Designing a nanobody against an archaeal SCP2 domain

The chemical problem at this site is how to cover a mixed surface. The target, an SCP2 domain-containing protein from a Hadesarchaea archaeon, presents a mostly helical patch where valines, a methionine and a phenylalanine lie among small polar residues and glutamates. A binder has to bury the greasy parts without leaving polar groups cut off from both water and a partner. All structures and outcomes here are model predictions, with no experimental check behind them.

Target sequence: MPGVESELFLAGMRSFVNVLLSNVEADPQFQEKTRGKDFSLCNVIRVPPSFREKGIEDAYLRLRLSEGKVEAEVATSLPQADVVLEGDWETWKRVISGQEELSNAVVEGKIQVTQGAEKMDFEIISLVANAMMRSTVPLDVFKLIEPS

Starting nanobody: QVQLVESGGGLVQAGGSLRLSCAASGRAFRFLDFGWFRQAPGKEREIVGAIEASPDGTYYADSVRGRVTISRDYAQNTVYLQMNSLKPEDTAVYYCAARGFGPIDLDYFESKAKYWGQGTQVTVSS

Predicted starting complex, target first:
Amino acid sequence: MPGVESELFLAGMRSFVNVLLSNVEADPQFQEKTRGKDFSLCNVIRVPPSFREKGIEDAYLRLRLSEGKVEAEVATSLPQADVVLEGDWETWKRVISGQEELSNAVVEGKIQVTQGAEKMDFEIISLVANAMMRSTVPLDVFKLIEPS
Amino acid sequence: QVQLVESGGGLVQAGGSLRLSCAASGRAFRFLDFGWFRQAPGKEREIVGAIEASPDGTYYADSVRGRVTISRDYAQNTVYLQMNSLKPEDTAVYYCAARGFGPIDLDYFESKAKYWGQGTQVTVSS
């Protein structure tokens, strides 16, 4: 049964994903570059042991574009996606806050491409990463979960 | 972790052609944007052009547009600079540089580049 911290974590992730979806939908470059494309990306956030002790599990954030529509969701297990990017909680925080570029994290192996490296659309992935950096307000809730 | 080694430089007659190679080590090749730079004697280093990680879009400085082509070979982890119609003013040390994938702006590529080769000399005789 999920506890209070697990529910708070998922609620924060869903809020982040909703802001991210709003930001990509409002981005004319994203709309132009996604026209006529089907593509899906899942970011896997591996949580540290201190989160697991609180009943928090890894998060699966999927963005999917199909037939001119963009969808985004938070899942509790790995959904189907063309490309899967995996990294630990601390790495994703640095990327989302703009302290580390996603592409550099990938090059240095801090974010692993565990599925679909040959299917990567780097322009779309970069546009999503830029939108993530504009979607950070919900992440402040996680200070209530992290150790001081 | 990423090491870049240029080769293919040398002496060539004006009007000739030359292909430079940039071999990249490590597993990150497909995630890298590459830039070619040159530095002529007494001048500042300048960008020649760049190639995206994928889908291999290419960008060229105005000074070389139409005379150079950048390409890559994923099997050999190598990026090429093909130079045609060479002129004496193309004489320079040529450098390969790389960064993680992202939108390319030739004016800012140098400041974003994280990995650099040692350079290879190209000399174009009249």

Numbering runs sequentially along each chain and follows no antibody scheme. Every mutation is in the binder, and each round is built on and compared with the best design so far.

At the start, the binder's CDR1 lays F31 across target V106, V113, A117, M120 and F122, while its A28 and L32 meet target V107. In CDR2, A53 and S54 rest against target F122. From CDR3, F101 touches target S103, M120, F122 and I125 and hydrogen bonds to S103 through its backbone. Binder Y115 also meets target V107, and binder K112 and K114 form salt bridges with target E101 and E108, respectively.

1. Y115L, in CDR3, is expected to hurt binding badly. The tyrosine lies against target V107, whereas leucine only grazes it. A new contact between binder R30 and target A117 does not compensate. Leucine is hydrophobic too, so the likely problem is reach and shape: a broad ring can cover a valine that a shorter, branched side chain mostly misses. Y115 stays.

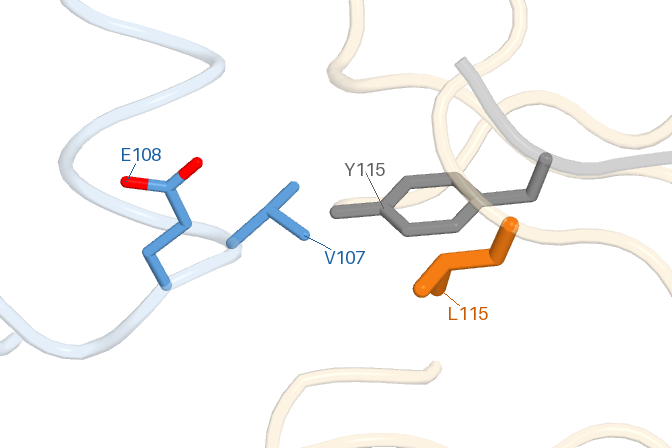
Y115L beside target V107 and E108, with the old side chain in gray, the new one in orange and target residues in blue. Only one of the repeated predictions is pictured each time, with dashes for its possible hydrogen bonds; the text follows the consensus of the predictions, so the two can differ.

2. F31Y in CDR1 and G100P in CDR3 together give a design that is predicted to bind more tightly. Y31 keeps the phenylalanine's contacts with target V106, V113, M120 and F122, though not A117. Where glycine only brushed target S103, N104 and V107, P100 sits firmly against them. Binder K114 trades packing against target N104 for a hydrogen bond to it, and binder F101 loses target I125. Proline adds nonpolar surface and restricts the backbone, which may help, but the credit cannot be divided between the two mutations. Both are carried forward.

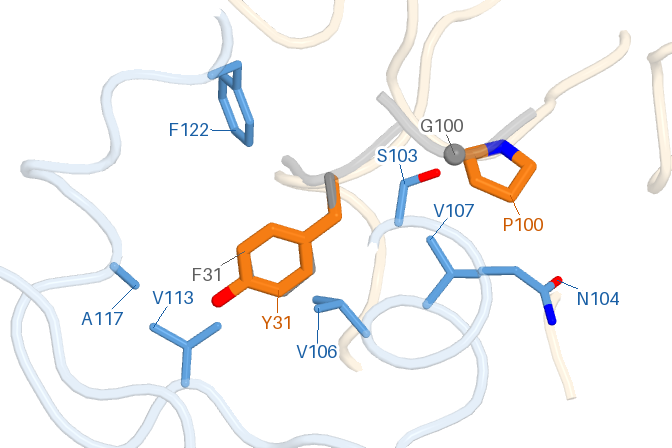
F31Y and G100P with target S103, N104, V106, V107, V113, A117 and F122.

3. With Y31I, predicted affinity is far lower. Tyrosine spans target V106, V113, M120 and F122, but with isoleucine the model cannot place the binder reliably, so there are no new contacts to interpret. A compact side chain that branches next to the backbone is plausibly a poor substitute for a flat ring on this wide patch. Y31 is retained.

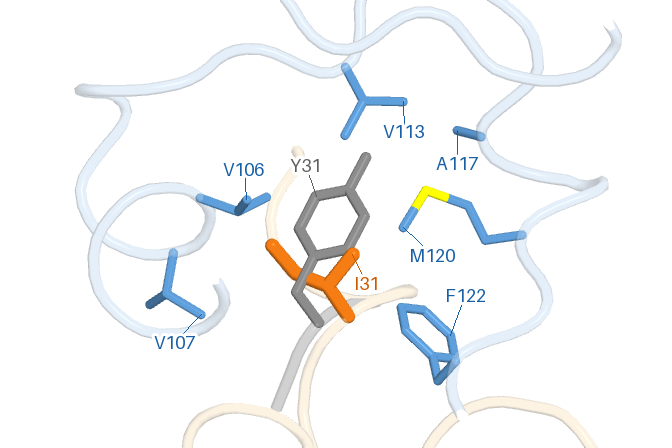
Y31I with target V106, V107, V113, A117, M120 and F122.

4. F101D, in CDR3, is expected to be a much weaker binder. The phenylalanine contacts target S103 and F122, with a backbone hydrogen bond to S103, and the aspartate version has no dependable modelled binding position. A reasonable reading is that it removes a large nonpolar surface and asks a charge to shed its water beside an aromatic ring. The mutation is dropped.

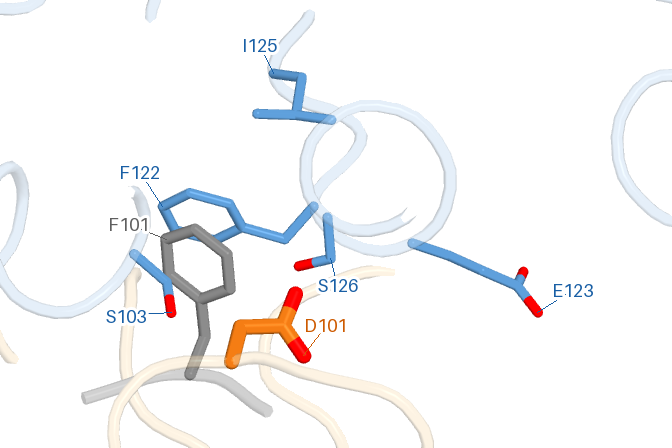
F101D with target S103, F122, E123, I125 and S126.

5. R30D, in CDR1, is inferior by the score. Arginine leans on target A117, while the shorter aspartate loses that contact and only skims target F122. Binder F101 regains target I125, which is not enough. Lost reach could explain the result, as could a negative charge near target E118. R30 stays.

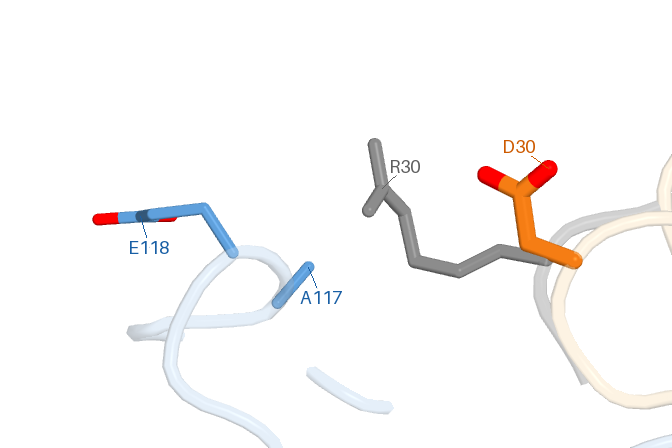
R30D near target A117 and E118.

6. F101W is expected to help. Tryptophan preserves the contacts with target S103 and F122, including the backbone hydrogen bond, and extends to target L102, V106 and M120. It also hydrogen bonds to target S126. The indole suits such a mixed surface, since its larger face can cover more hydrophobic area while its NH can donate to a serine hydroxyl. This becomes the best design so far.

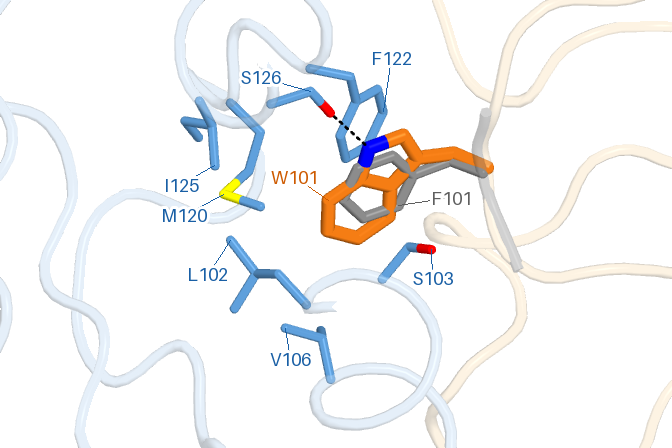
F101W among target L102, S103, V106, M120, F122, I125 and S126.

7. Combining A28F and L32Y in CDR1 is predicted to make binding much weaker. Both positions touch target V107 before and after, so the larger rings find no new partners, and binder Y115 loses its own contact with that valine. Crowding around a small target side chain seems likely, although either mutation or both could be responsible. Neither is kept.

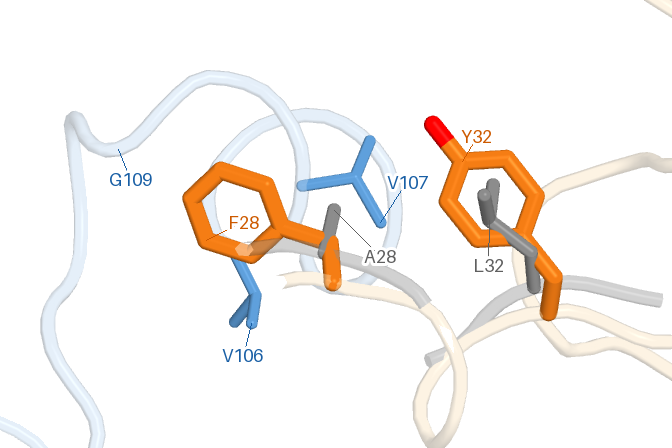
A28F and L32Y with target V106, V107 and G109.

8. G57R, in CDR2, leaves predicted affinity about the same. Neither glycine nor arginine makes a lasting contact with the target. A positive charge might look attractive for a site with glutamates, but here it apparently finds no partner. The design keeps G57.

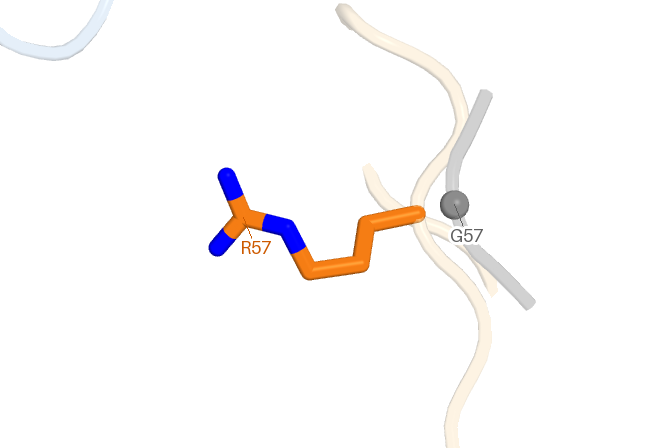
Close-up of G57R, with no target residue near enough to be drawn.

9. The Y31L variant is expected to be a weaker binder. Leucine holds on to target V106 and F122 and picks up V107, but gives up the tyrosine's contacts with V113 and M120. Elsewhere, binder R30 loses target A117 and binder K114 gains packing against target N104. Leucine does less damage than isoleucine did, yet both results suggest that an aromatic ring covers this patch better than a branched aliphatic group. Y31 remains.

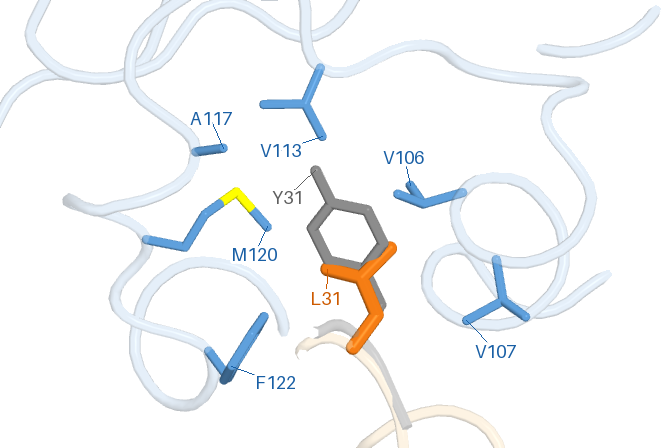
Y31L with target V106, V107, V113, A117, M120 and F122.

10. S111K, in CDR3, makes no appreciable difference to predicted binding. The serine has no consistent contact with the target, and the longer lysine has none either. As at binder position 57, an added charge that reaches nothing seems to earn nothing. The mutation is not adopted.

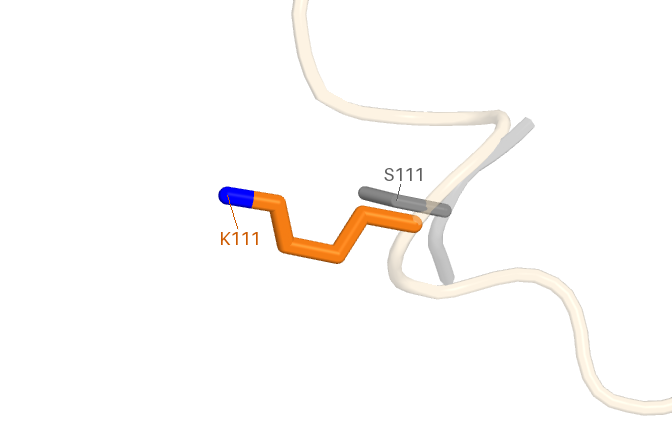
Close-up of S111K, with no target residue near enough to be drawn.

11. When R30S and Y31L are made together, predicted affinity is lower. S30 lacks the arginine's contact with target A117 and only glances off target F122. L31 touches target V107 and F122, losing the tyrosine's hold on V106, V113 and M120, while binder K114 again packs against target N104. Y31L was already unfavorable alone, so this round shows that serine does not rescue it, but says little about the cost of R30S itself. Both are discarded.

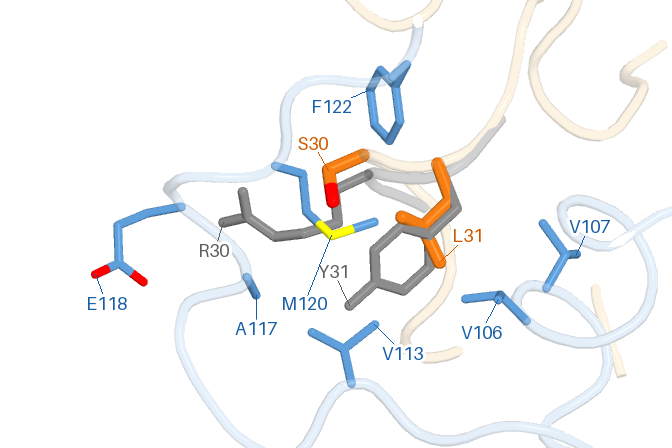
R30S and Y31L with target V106, V107, V113, A117, E118, M120 and F122.

12. P55G, in CDR2, is superior by the score. Neither residue has a stable contact with the target, so direct interactions do not explain the gain. The visible change is in another loop, where binder R30 now also lies against target E118. Perhaps freeing the backbone next to binder A53 and S54 lets the loops settle differently, but that is only an inference. G55 joins the best design so far.

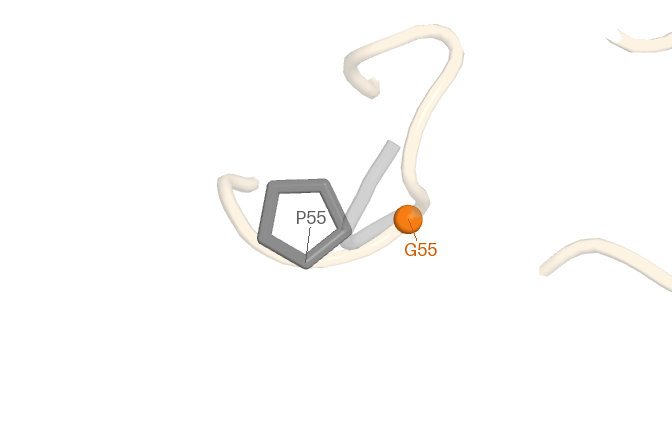
Close-up of P55G, with no target residue near enough to be drawn.

13. W101M is expected to hurt severely. Methionine keeps the backbone hydrogen bond to target S103 and the contact with F122, but loses the rest of the tryptophan's packing and its hydrogen bond to target S126. The damage extends to CDR1, where binder R30 leaves target A117 and E118, and binder Y31 leaves target F122. Taken with the phenylalanine and aspartate results, this suggests that the position needs a large, rigid ring, which may also steady neighboring contacts. W101 stays.

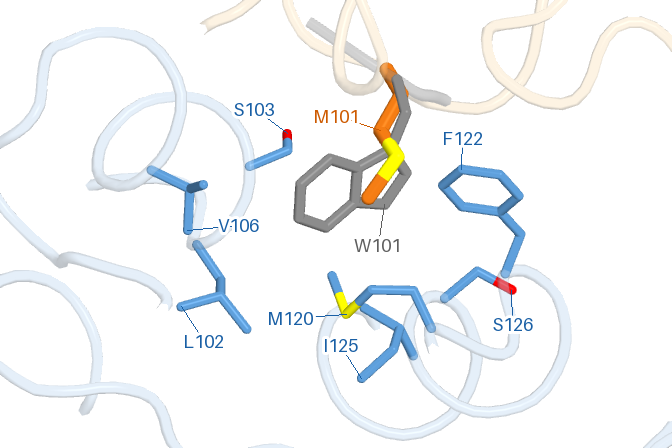
W101M with target L102, S103, V106, M120, F122, I125 and S126.

14. With S54T in CDR2, the nanobody is predicted to bind more weakly. Threonine touches target F122 just as serine does, but binder R30 loses target E118 and binder W101 loses target L102. The extra methyl group may nudge the binder out of a close fit, since its apparent cost shows up at other positions. S54 is retained.

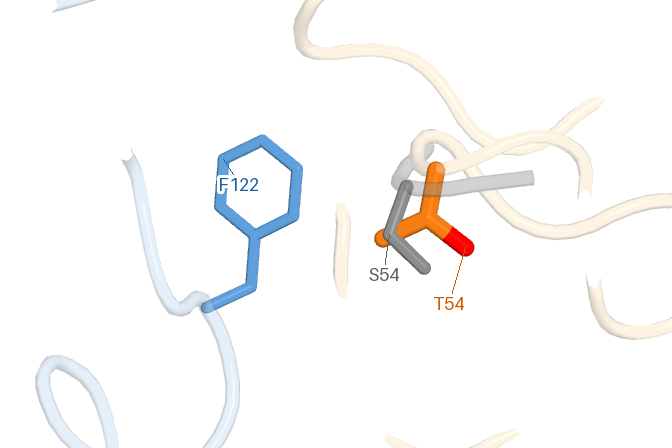
S54T beside target F122.

15. The pair A53G in CDR2 and P100S in CDR3 is far inferior by the score. Without the alanine's methyl group, binder position 53 makes only faint contact with target F122. S100 keeps the proline's contacts with target S103, N104 and V107 and adds hydrogen bonds to S103 and the backbone of N104. Meanwhile, binder R30 loses target E118 and binder W101 loses target L102. The blame cannot be assigned to one mutation, but extra hydrogen bonds evidently do not guarantee a better prediction. Neither is carried forward.

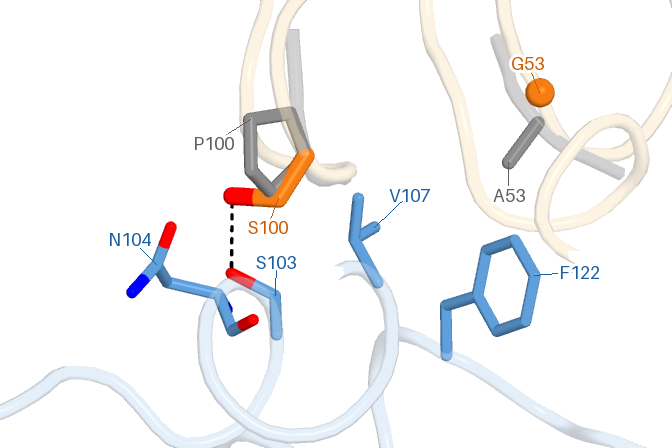
A53G and P100S with target S103, N104, V107 and F122.

16. P100E is expected to hurt. Glutamate touches the same target residues as proline, S103, N104 and V107, but the adjacent binder W101 loses its backbone hydrogen bond to target S103. Proline may hold the loop in a shape that favors this bond, and partly burying a carboxylate could carry its own cost. P100 stays.

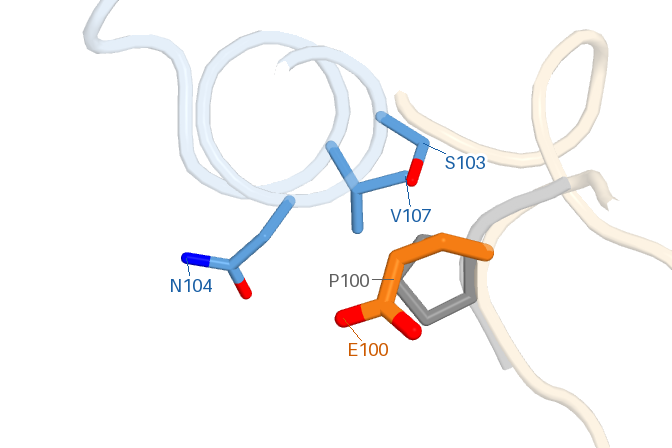
P100E with target S103, N104 and V107.

The overall best design is the one from round 12, carrying F31Y, P55G, G100P and F101W. Its predicted affinity is far higher than that of the starting nanobody, and its interface is modelled with confidence.

Final sequence: QVQLVESGGGLVQAGGSLRLSCAASGRAFRYLDFGWFRQAPGKEREIVGAIEASGDGTYYADSVRGRVTISRDYAQNTVYLQMNSLKPEDTAVYYCAARPWGPIDLDYFESKAKYWGQGTQVTVSS

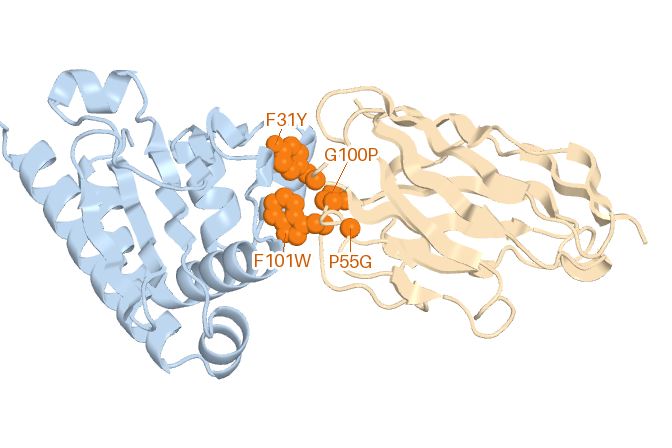
The whole final complex, with the target in pale blue, the binder in pale orange and the side chains that differ from the start as orange spheres.

For this target, the predictions favor two aromatic anchors sharing the hydrophobic patch around its V106, M120 and F122. At binder position 101, tryptophan does best among the residues tried, reaching target L102 and hydrogen bonding to S103 and S126. At binder position 31, tyrosine extends the coverage to target V113. Around these anchors, the favored binder has proline at 100 against target S103, N104 and V107, tyrosine at 115 against V107, and a long arginine at 30 beside target A117 and E118. Binder K114 adds a hydrogen bond to target N104.

The predictions also favor modest side chains at the edges, with binder A28 and L32 by target V107, binder A53 and S54 by target F122, and glycine over proline at binder position 55. They argue against aliphatic replacements for the rings at binder positions 31, 101 and 115, acidic residues at 30, 100 and 101, enlarging 28 and 32 together, and threonine at 54. Positive charges at 57 or 111, which do not engage the target, bring no predicted benefit.